The starting design is an antibody Fv modelled against a DUF2024 family protein from Pseudomonadaceae, with both variable domains facing its helices.

Target: MEVKIFDTHVRTRDGRYLHFDVLVTEELGARAGEFARRWLAGRGIDEADISQGHCSYCHSEIATAEVAEAIRLHGHYILPLEGC

Starting design: VH: QITLKESGPTLVKPTQTLTLTCTFSGFSISPFAMTASWIRQPPGKALEWLASIDWEDDKYYNPSLKSRLTVTKDTSKNQVVLTMTNMDPVDTATYYCARLGYSDSDYWGQGTLVTVSS VL: DIQMTQSPSSLSTSVGDRVTITCRASQDVIKIVAWYQQKPGKAPKLLIYDATNLHSGVASRFSGSGSGTDFTFTISSLQPEDVATYFCQQAGSYPLTFGQGTKLEIK

Co-folded model of the target and the binder:
């Protein structure tokens, strides 16, 4: 299973910085930003809390078993990298 | 409060080009992770997705209409614009713009009826 | 293109009744399905996203279930203000496609 990786960076108004990847199949690439916002909302970070954000396609790779299972169940996978 | 409003002509002649503008209020279409979509509904029929434009300015089009559609955005005016060429009476529909939020489209404009006739 | 086949096309029932509407996708859409309510002359209103999640501000009598190809939308106790047409929509694949709608009326 090939996945697209969307490199996501968010700064909050209270000074937090979050870096995470959104992993999706090609078919769901246009929804990567929605998945990022949904994940942030689940962590108590709403649109009003975000002062700056960026979410862009970085590259594609072959999914690990964990990523592939998440995509089968939920359509996406969030990989926390920094500040998460 | 977030609102979207479609503007443009309500009557178009066959073969003419339709240009519709969606203006966002109470929410910036700034670069973070926002996708805007155009969707139409012929009278009494199902909704049909036309086009989307995302935060990276990538554009997505319904393949059956791709040669006729262009979507662009102007973040300084907080607007998204749809152009559809070679209009035909079968294109008579209410045209909506919508914002892709936490899920599919969480905010819709009120819609504008576009009638295509001689 | 993924077809969304919605059933029934119309339904007439009583206040307080349980309402069930189904959508079947022609291919696997995971759970990337939304349900909308549309009243005459109005834009669609999002009720359910990702098959099961209630959108903010939507009454708790609305719910959704399903994954893969088979999806169900339920109103647990029909209220007079629920008279509308209801649509499913898939976003698991392009092009984005909608069900043909279910017109819900009160007897």

Numbering runs sequentially along each chain. VH Phe32 reaches between the target's helices and strands, while VH Arg99, VH Asp104 and VL Asp50 form salt bridges with target Glu47, Arg31 and Arg38, respectively. All structures, and the binding outcomes drawn from their interfaces, are computed rather than measured. Each trial mutates the parent, the best design so far.

## Trial 1

What follows from mutating VH Tyr60 to Arg and VH Asp104 to Pro?

Prediction: The variant is a poorer predicted binder. In the parent, VH Tyr60 rests against target Ala30, and VH Asp104 pairs with target Arg31 and makes a backbone hydrogen bond to Glu34. Proline cannot keep that salt bridge, a plausible cost, though the variant's placement is uncertain.

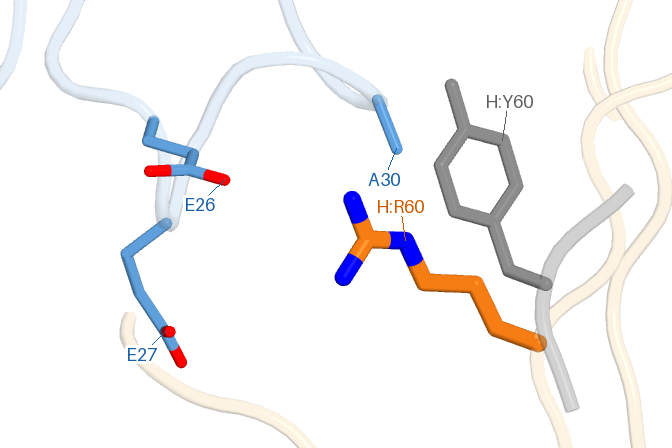
VH Tyr60 to Arg near target Glu26, Glu27 and Ala30, with the old side chain gray, the new orange and target residues blue. The close-ups each come from a single predicted structure, whose polar contacts are dashed; the text goes by what most predictions agree on, which may be fewer bonds.

## Trial 2

How about VH Phe27 to Lys with VH Tyr60 to Gly?

Prediction: These mutations are predicted to destabilize the complex greatly. They remove the rings that lie against target Glu47 and Ala30. No reliable pose emerges, so lost packing is only a likely explanation.

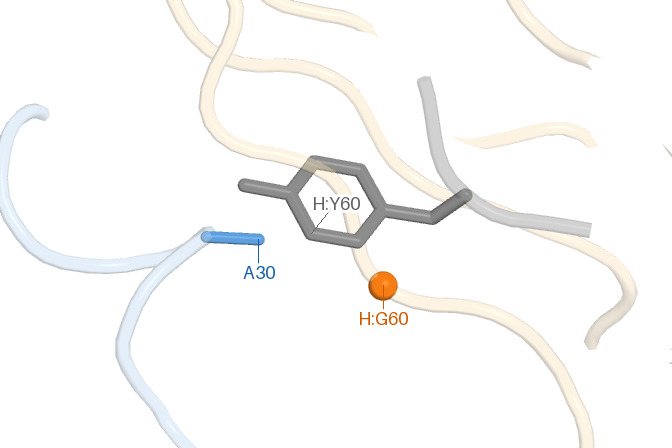
VH Tyr60 to Gly beside target Ala30.

## Trial 3

What if VH Glu56 goes to Asp and VH Asp104 to Glu?

Prediction: The design is predicted to bind worse. The original side chains meet target Ser56 and Arg31; their replacements cannot be placed confidently. Both charges survive, suggesting that length matters at one or both positions.

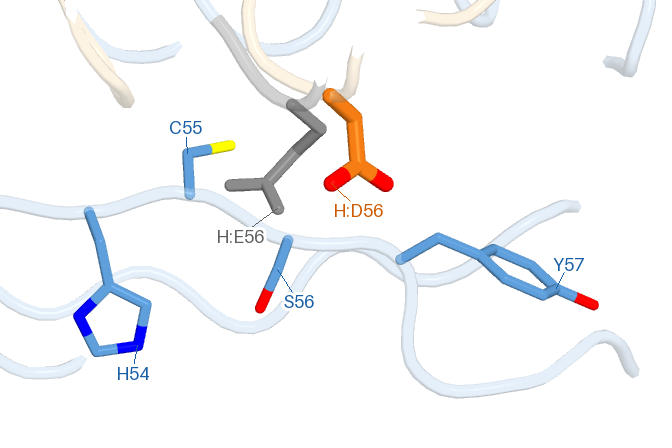
VH Glu56 to Asp near target His54, Cys55, Ser56 and Tyr57.

## Trial 4

What do VH Phe32 to Asp and VH Arg99 to Ala do?

Prediction: They make a far poorer predicted binder. The parent's ring nestles among target Val10, Leu40, Ile50 and Cys55, where a carboxylate would probably be costly to bury. Alanine also forfeits the salt bridge to target Glu47. The new pose is uncertain, and either change could dominate.

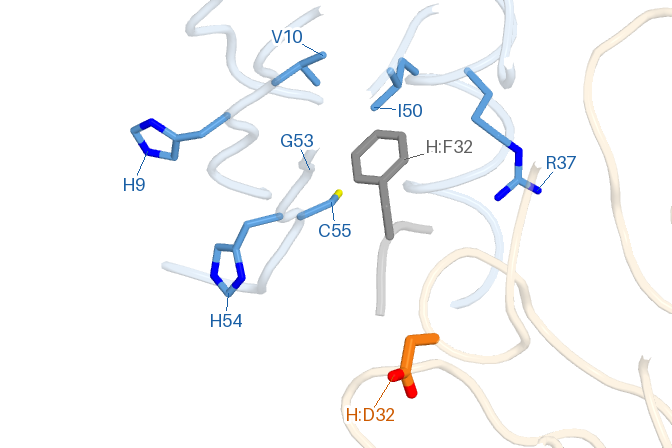
VH Phe32 to Asp, laid onto the parent's pose, near target Val10, Ile50 and Cys55.

## Trial 5

How does the complex respond to VH Ser103 to Tyr and VL Asp50 to Tyr?

Prediction: It is predicted to be strongly destabilized. The serine only grazes target Glu34 and Arg38, while the aspartate pairs with Arg38. Without a dependable new pose, lost charge pairing and crowding both remain possible causes.

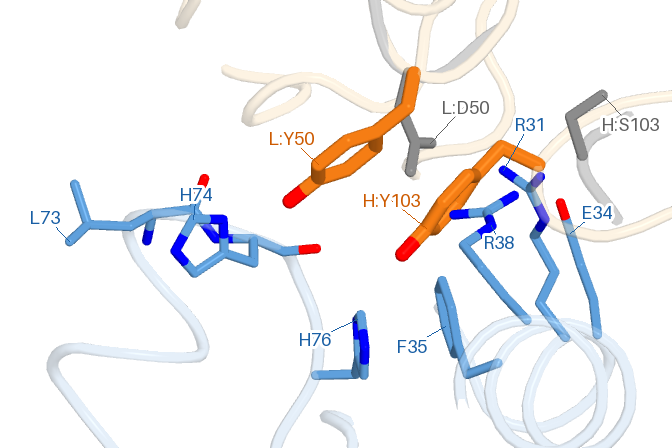
VH Ser103 to Tyr and VL Asp50 to Tyr, laid onto the parent's pose, near target Glu34 and Arg38.

## Trial 6

What happens with VH Thr35 to Ala alone?

Prediction: This mutation is predicted to destabilize the complex. Threonine merely brushes target Ala30, and the variant has no trustworthy pose, so these contacts do not explain the result.

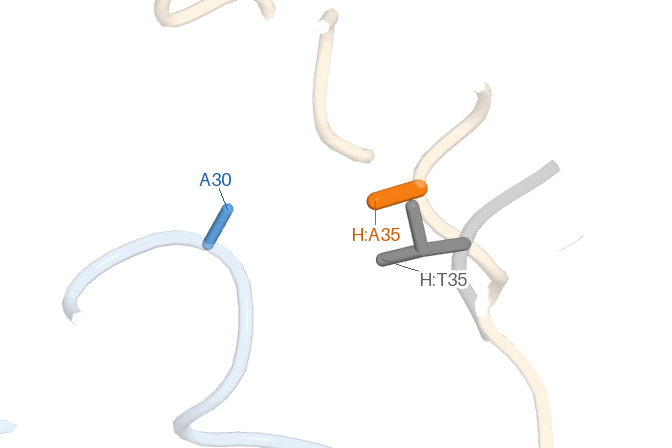
VH Thr35 to Ala beside target Ala30.

## Trial 7

Where do VL Ile30 to Arg and VL Ala91 to Ile lead?

Prediction: The result is a poorer predicted binder. VL Ile30 lies against target Leu73, His74 and Gly75, and VL Ala91 against target Arg31. Charge at the first site or bulk at the second may fit badly, but the new contacts are unresolved.

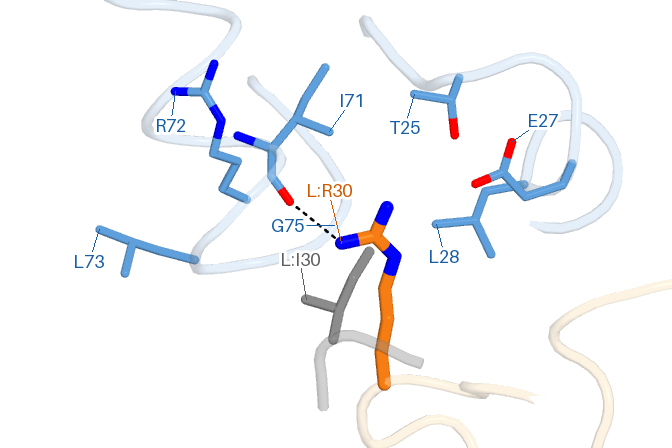
VL Ile30 to Arg near target Arg72, Leu73 and Gly75.

## Trial 8

What if VH Tyr60 to Arg comes with VH Asp104 to Ala?

Prediction: This variant is predicted to bind far worse. Again the ring on target Ala30 and the partner for target Arg31 are removed, and placement is uncertain. The contacts cannot explain why alanine fares worse than proline in trial 1.

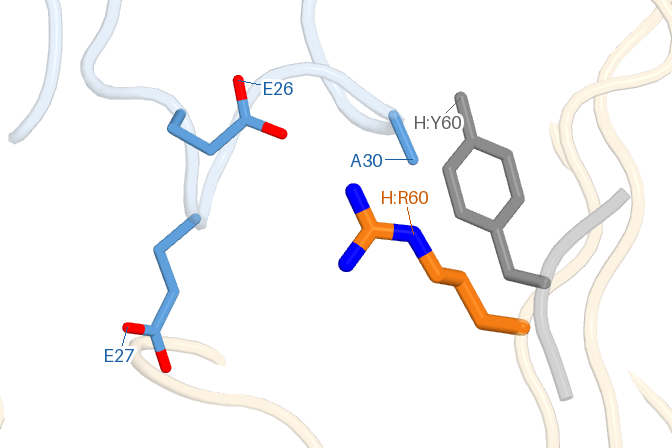
VH Tyr60 to Arg near target Glu26, Glu27 and Ala30.

## Trial 9

How does VH Glu56 to His fare?

Prediction: It is predicted to destabilize the complex severely. Glutamate lies against target Ser56, whereas histidine's position is unsettled. This single mutation suggests that glutamate's charge or flexible reach matters.

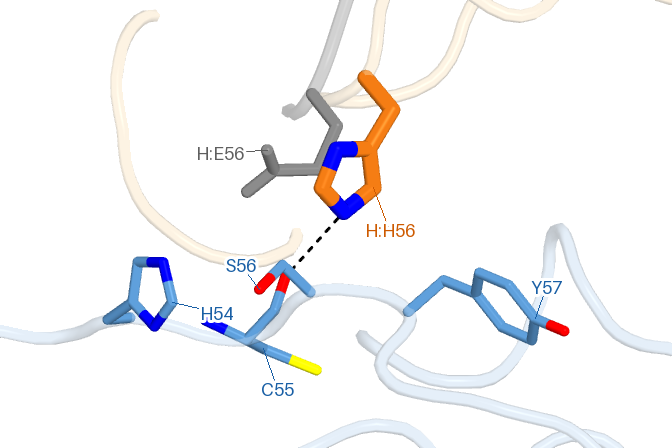
VH Glu56 to His near target His54, Ser56 and Tyr57.

## Trial 10

What comes of VL Ile32 to Phe and VL Gly92 to Tyr?

Prediction: The pair is predicted to stabilize the complex, and both mutations carry forward. VL Phe32 keeps isoleucine's contact with target Leu28 and adds Phe35 and Gly75. VL Tyr92 covers target Glu27 and Leu28, which glycine hardly reaches. The rings probably fill open space, though their contributions cannot be separated. Nearby, VL Ala91 trades packing on target Arg31 for a backbone hydrogen bond, and VL Ile30 leaves target His74.

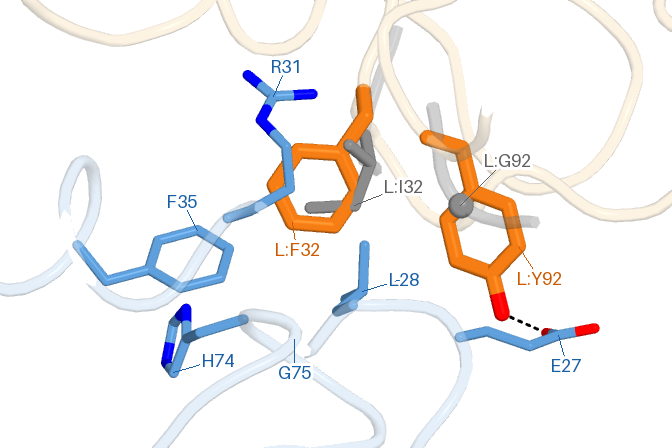
VL Ile32 to Phe and VL Gly92 to Tyr near target Glu27, Leu28, Phe35 and Gly75.

## Trial 11

What about VL Asp50 to Pro with VL Tyr92 to Leu?

Prediction: The design is predicted to bind worse than its new parent. Proline only skims target Arg38, losing the salt bridge, and leucine keeps target Leu28 but releases Glu27. Either loss could account for the decline.

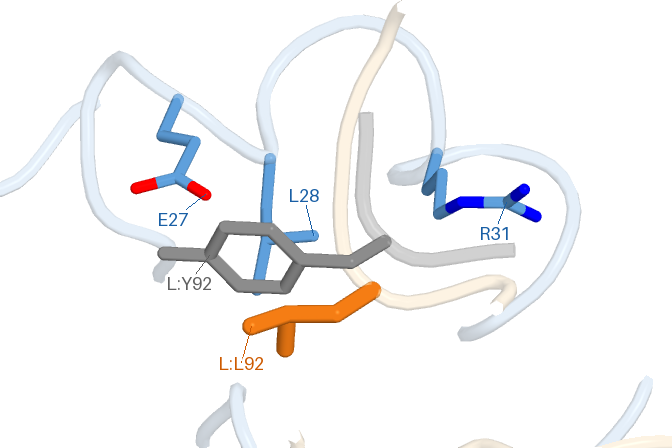
VL Tyr92 to Leu near target Glu27, Leu28 and Arg31.

## Trial 12

What does VH Tyr102 to Leu do on its own?

Prediction: It gives a better predicted binder, which becomes the parent. By this stage the tyrosine only grazes target Glu34 and Arg38. Leucine settles against target Arg31, Glu34, Phe35 and Arg38, with a backbone hydrogen bond to Arg38. Its compact, branched shape seems to suit this helix face, where even charged residues offer nonpolar stems. VH Asp104 also gains a salt bridge to target Arg38, and VL Gln27 a hydrogen bond to target Glu27, although VL Phe32 loses target Leu28.

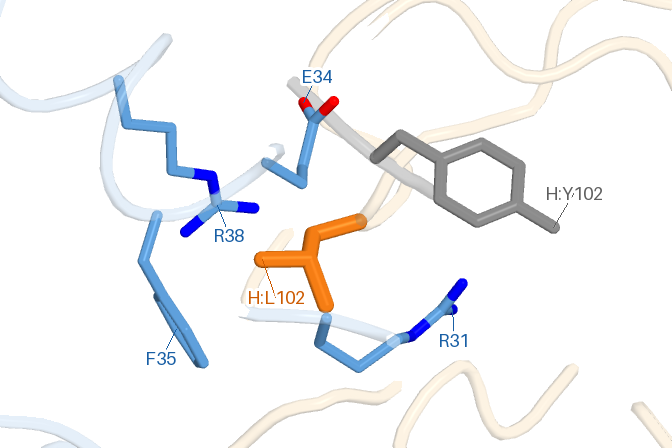
VH Tyr102 to Leu near target Arg31, Glu34, Phe35 and Arg38.

## Trial 13

How do VL Tyr92 to His and VL Tyr94 to Leu compare with the parent?

Prediction: Together they are predicted to destabilize the complex. Histidine preserves packing on target Glu27 and Leu28. Leucine loses tyrosine's packing and hydrogen bond with target Arg31 and scarcely reaches Ala30, making it the likelier cause. The bonds from VH Gly101 to target Arg31 and VH Asp104 to target Arg38 also disappear.

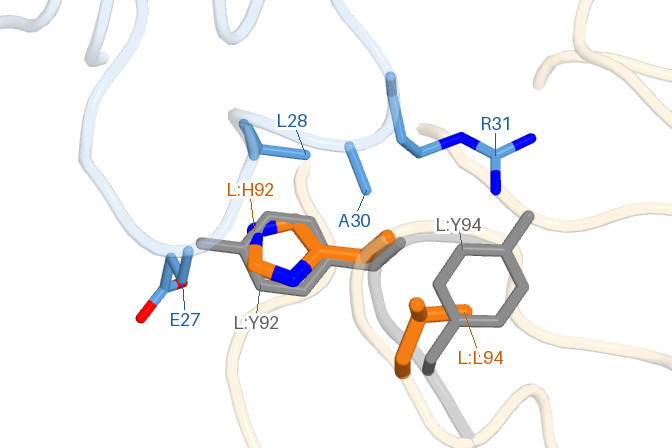
VL Tyr92 to His and VL Tyr94 to Leu near target Glu27, Leu28, Ala30 and Arg31.

## Trial 14

What follows from VH Pro31 to Thr and VL Lys31 to Ile?

Prediction: The variant is predicted to bind better, and both mutations are kept. Threonine meets target Glu47, where proline has no steady contact. The VL change swaps a glancing touch on target His74 for one on Leu73. However, VH Trp55 loses packing on target Cys55, and VH Leu102 and VL Gln27 lose their hydrogen bonds, so the contacts explain the gain poorly.

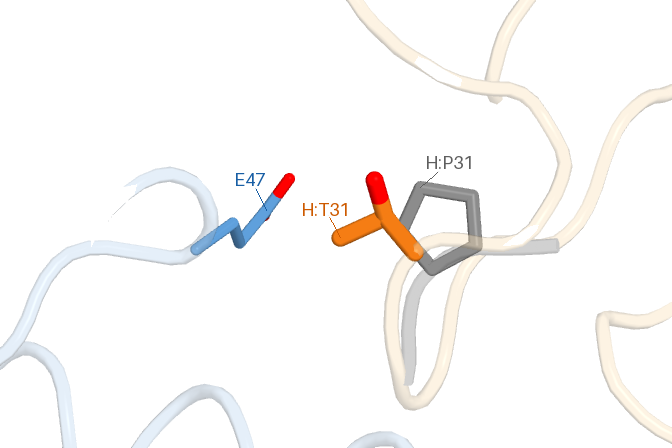
VH Pro31 to Thr beside target Glu47.

## Trial 15

What happens with VH Ala33 to Lys and VH Thr35 to Ile?

Prediction: A far poorer predicted binder results. Lysine keeps alanine's contacts with target Gly33 and Arg37 and adds Cys55, but its charge may repel that arginine. Isoleucine touches target Glu34 yet lacks the hydroxyl for the hydrogen bond threonine now makes there. VH Phe32 also loses target Ala36, and VH Gly101 its bond to target Arg31.

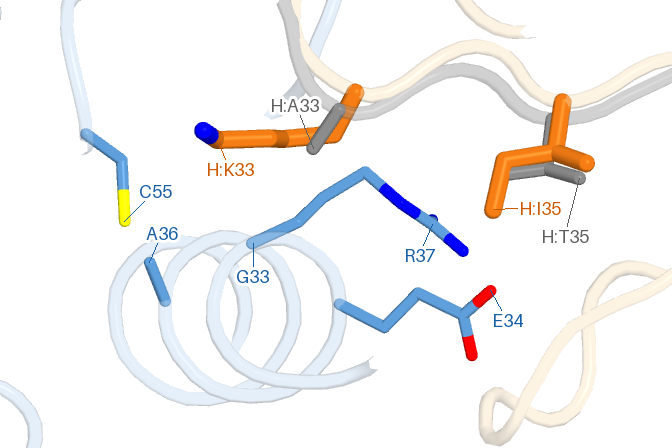
VH Ala33 to Lys and VH Thr35 to Ile near target Gly33, Glu34, Arg37 and Cys55.

## Trial 16

Where do VH Phe27 to Pro and VH Tyr60 to Ser lead?

Prediction: They are predicted to destabilize the complex greatly. Packing on target Glu47 dwindles with proline, and serine fails to hold target Ala30. VH Leu102 gains target Ala41, but VH Thr31, Thr35 and Gly101 all lose interactions, suggesting a wider shift.

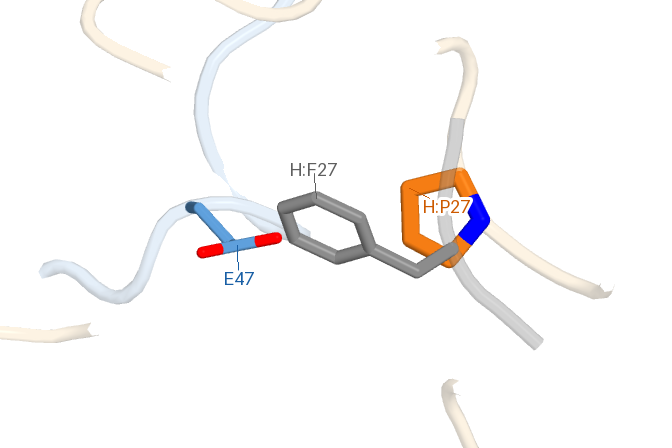
VH Phe27 to Pro beside target Glu47.

## What the predictions favor

The best design comes from trial 14 and is predicted to bind far better than the start, with a confidently modelled interface. It carries VH Pro31 to Thr, VH Tyr102 to Leu, VL Lys31 to Ile, VL Ile32 to Phe and VL Gly92 to Tyr.

Final design: VH: QITLKESGPTLVKPTQTLTLTCTFSGFSISTFAMTASWIRQPPGKALEWLASIDWEDDKYYNPSLKSRLTVTKDTSKNQVVLTMTNMDPVDTATYYCARLGLSDSDYWGQGTLVTVSS VL: DIQMTQSPSSLSTSVGDRVTITCRASQDVIIFVAWYQQKPGKAPKLLIYDATNLHSGVASRFSGSGSGTDFTFTISSLQPEDVATYFCQQAYSYPLTFGQGTKLEIK

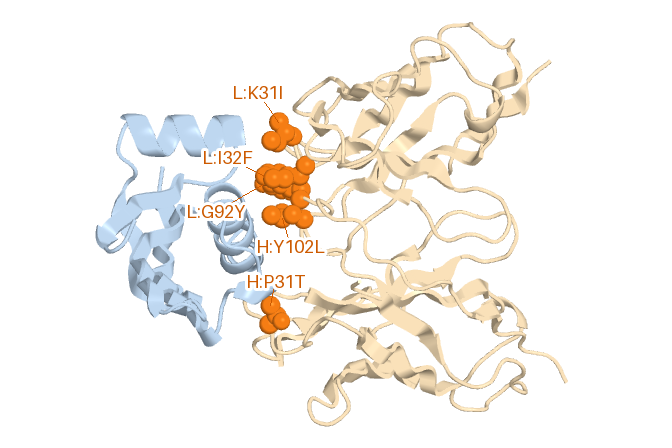
The final complex, with the target pale blue, the binder pale orange and side chains that differ from the start as orange spheres.

The predictions favor aromatic packing around the site: VH Phe32 against target Val10 and Ile50, VH Phe27 on target Glu47, VH Tyr60 on target Ala30, VL Phe32 on target Phe35, and VL Tyr92 over target Glu27 and Leu28. On the helix face itself, they prefer leucine to tyrosine at VH 102.

They also favor matched polar partners: VH Asp104 and VL Asp50 for target Arg38, VH Arg99 for target Glu47, and the hydroxyl-bearing VH Thr35 and VL Tyr94 for target Glu34 and Arg31, respectively.

Single mutations argue against alanine at VH 35 and histidine at VH 56. Paired mutations, with less certain blame, argue against stripping the surrounding rings, breaking the salt bridges, or adding charge at VH 32, VH 33 or VL 30.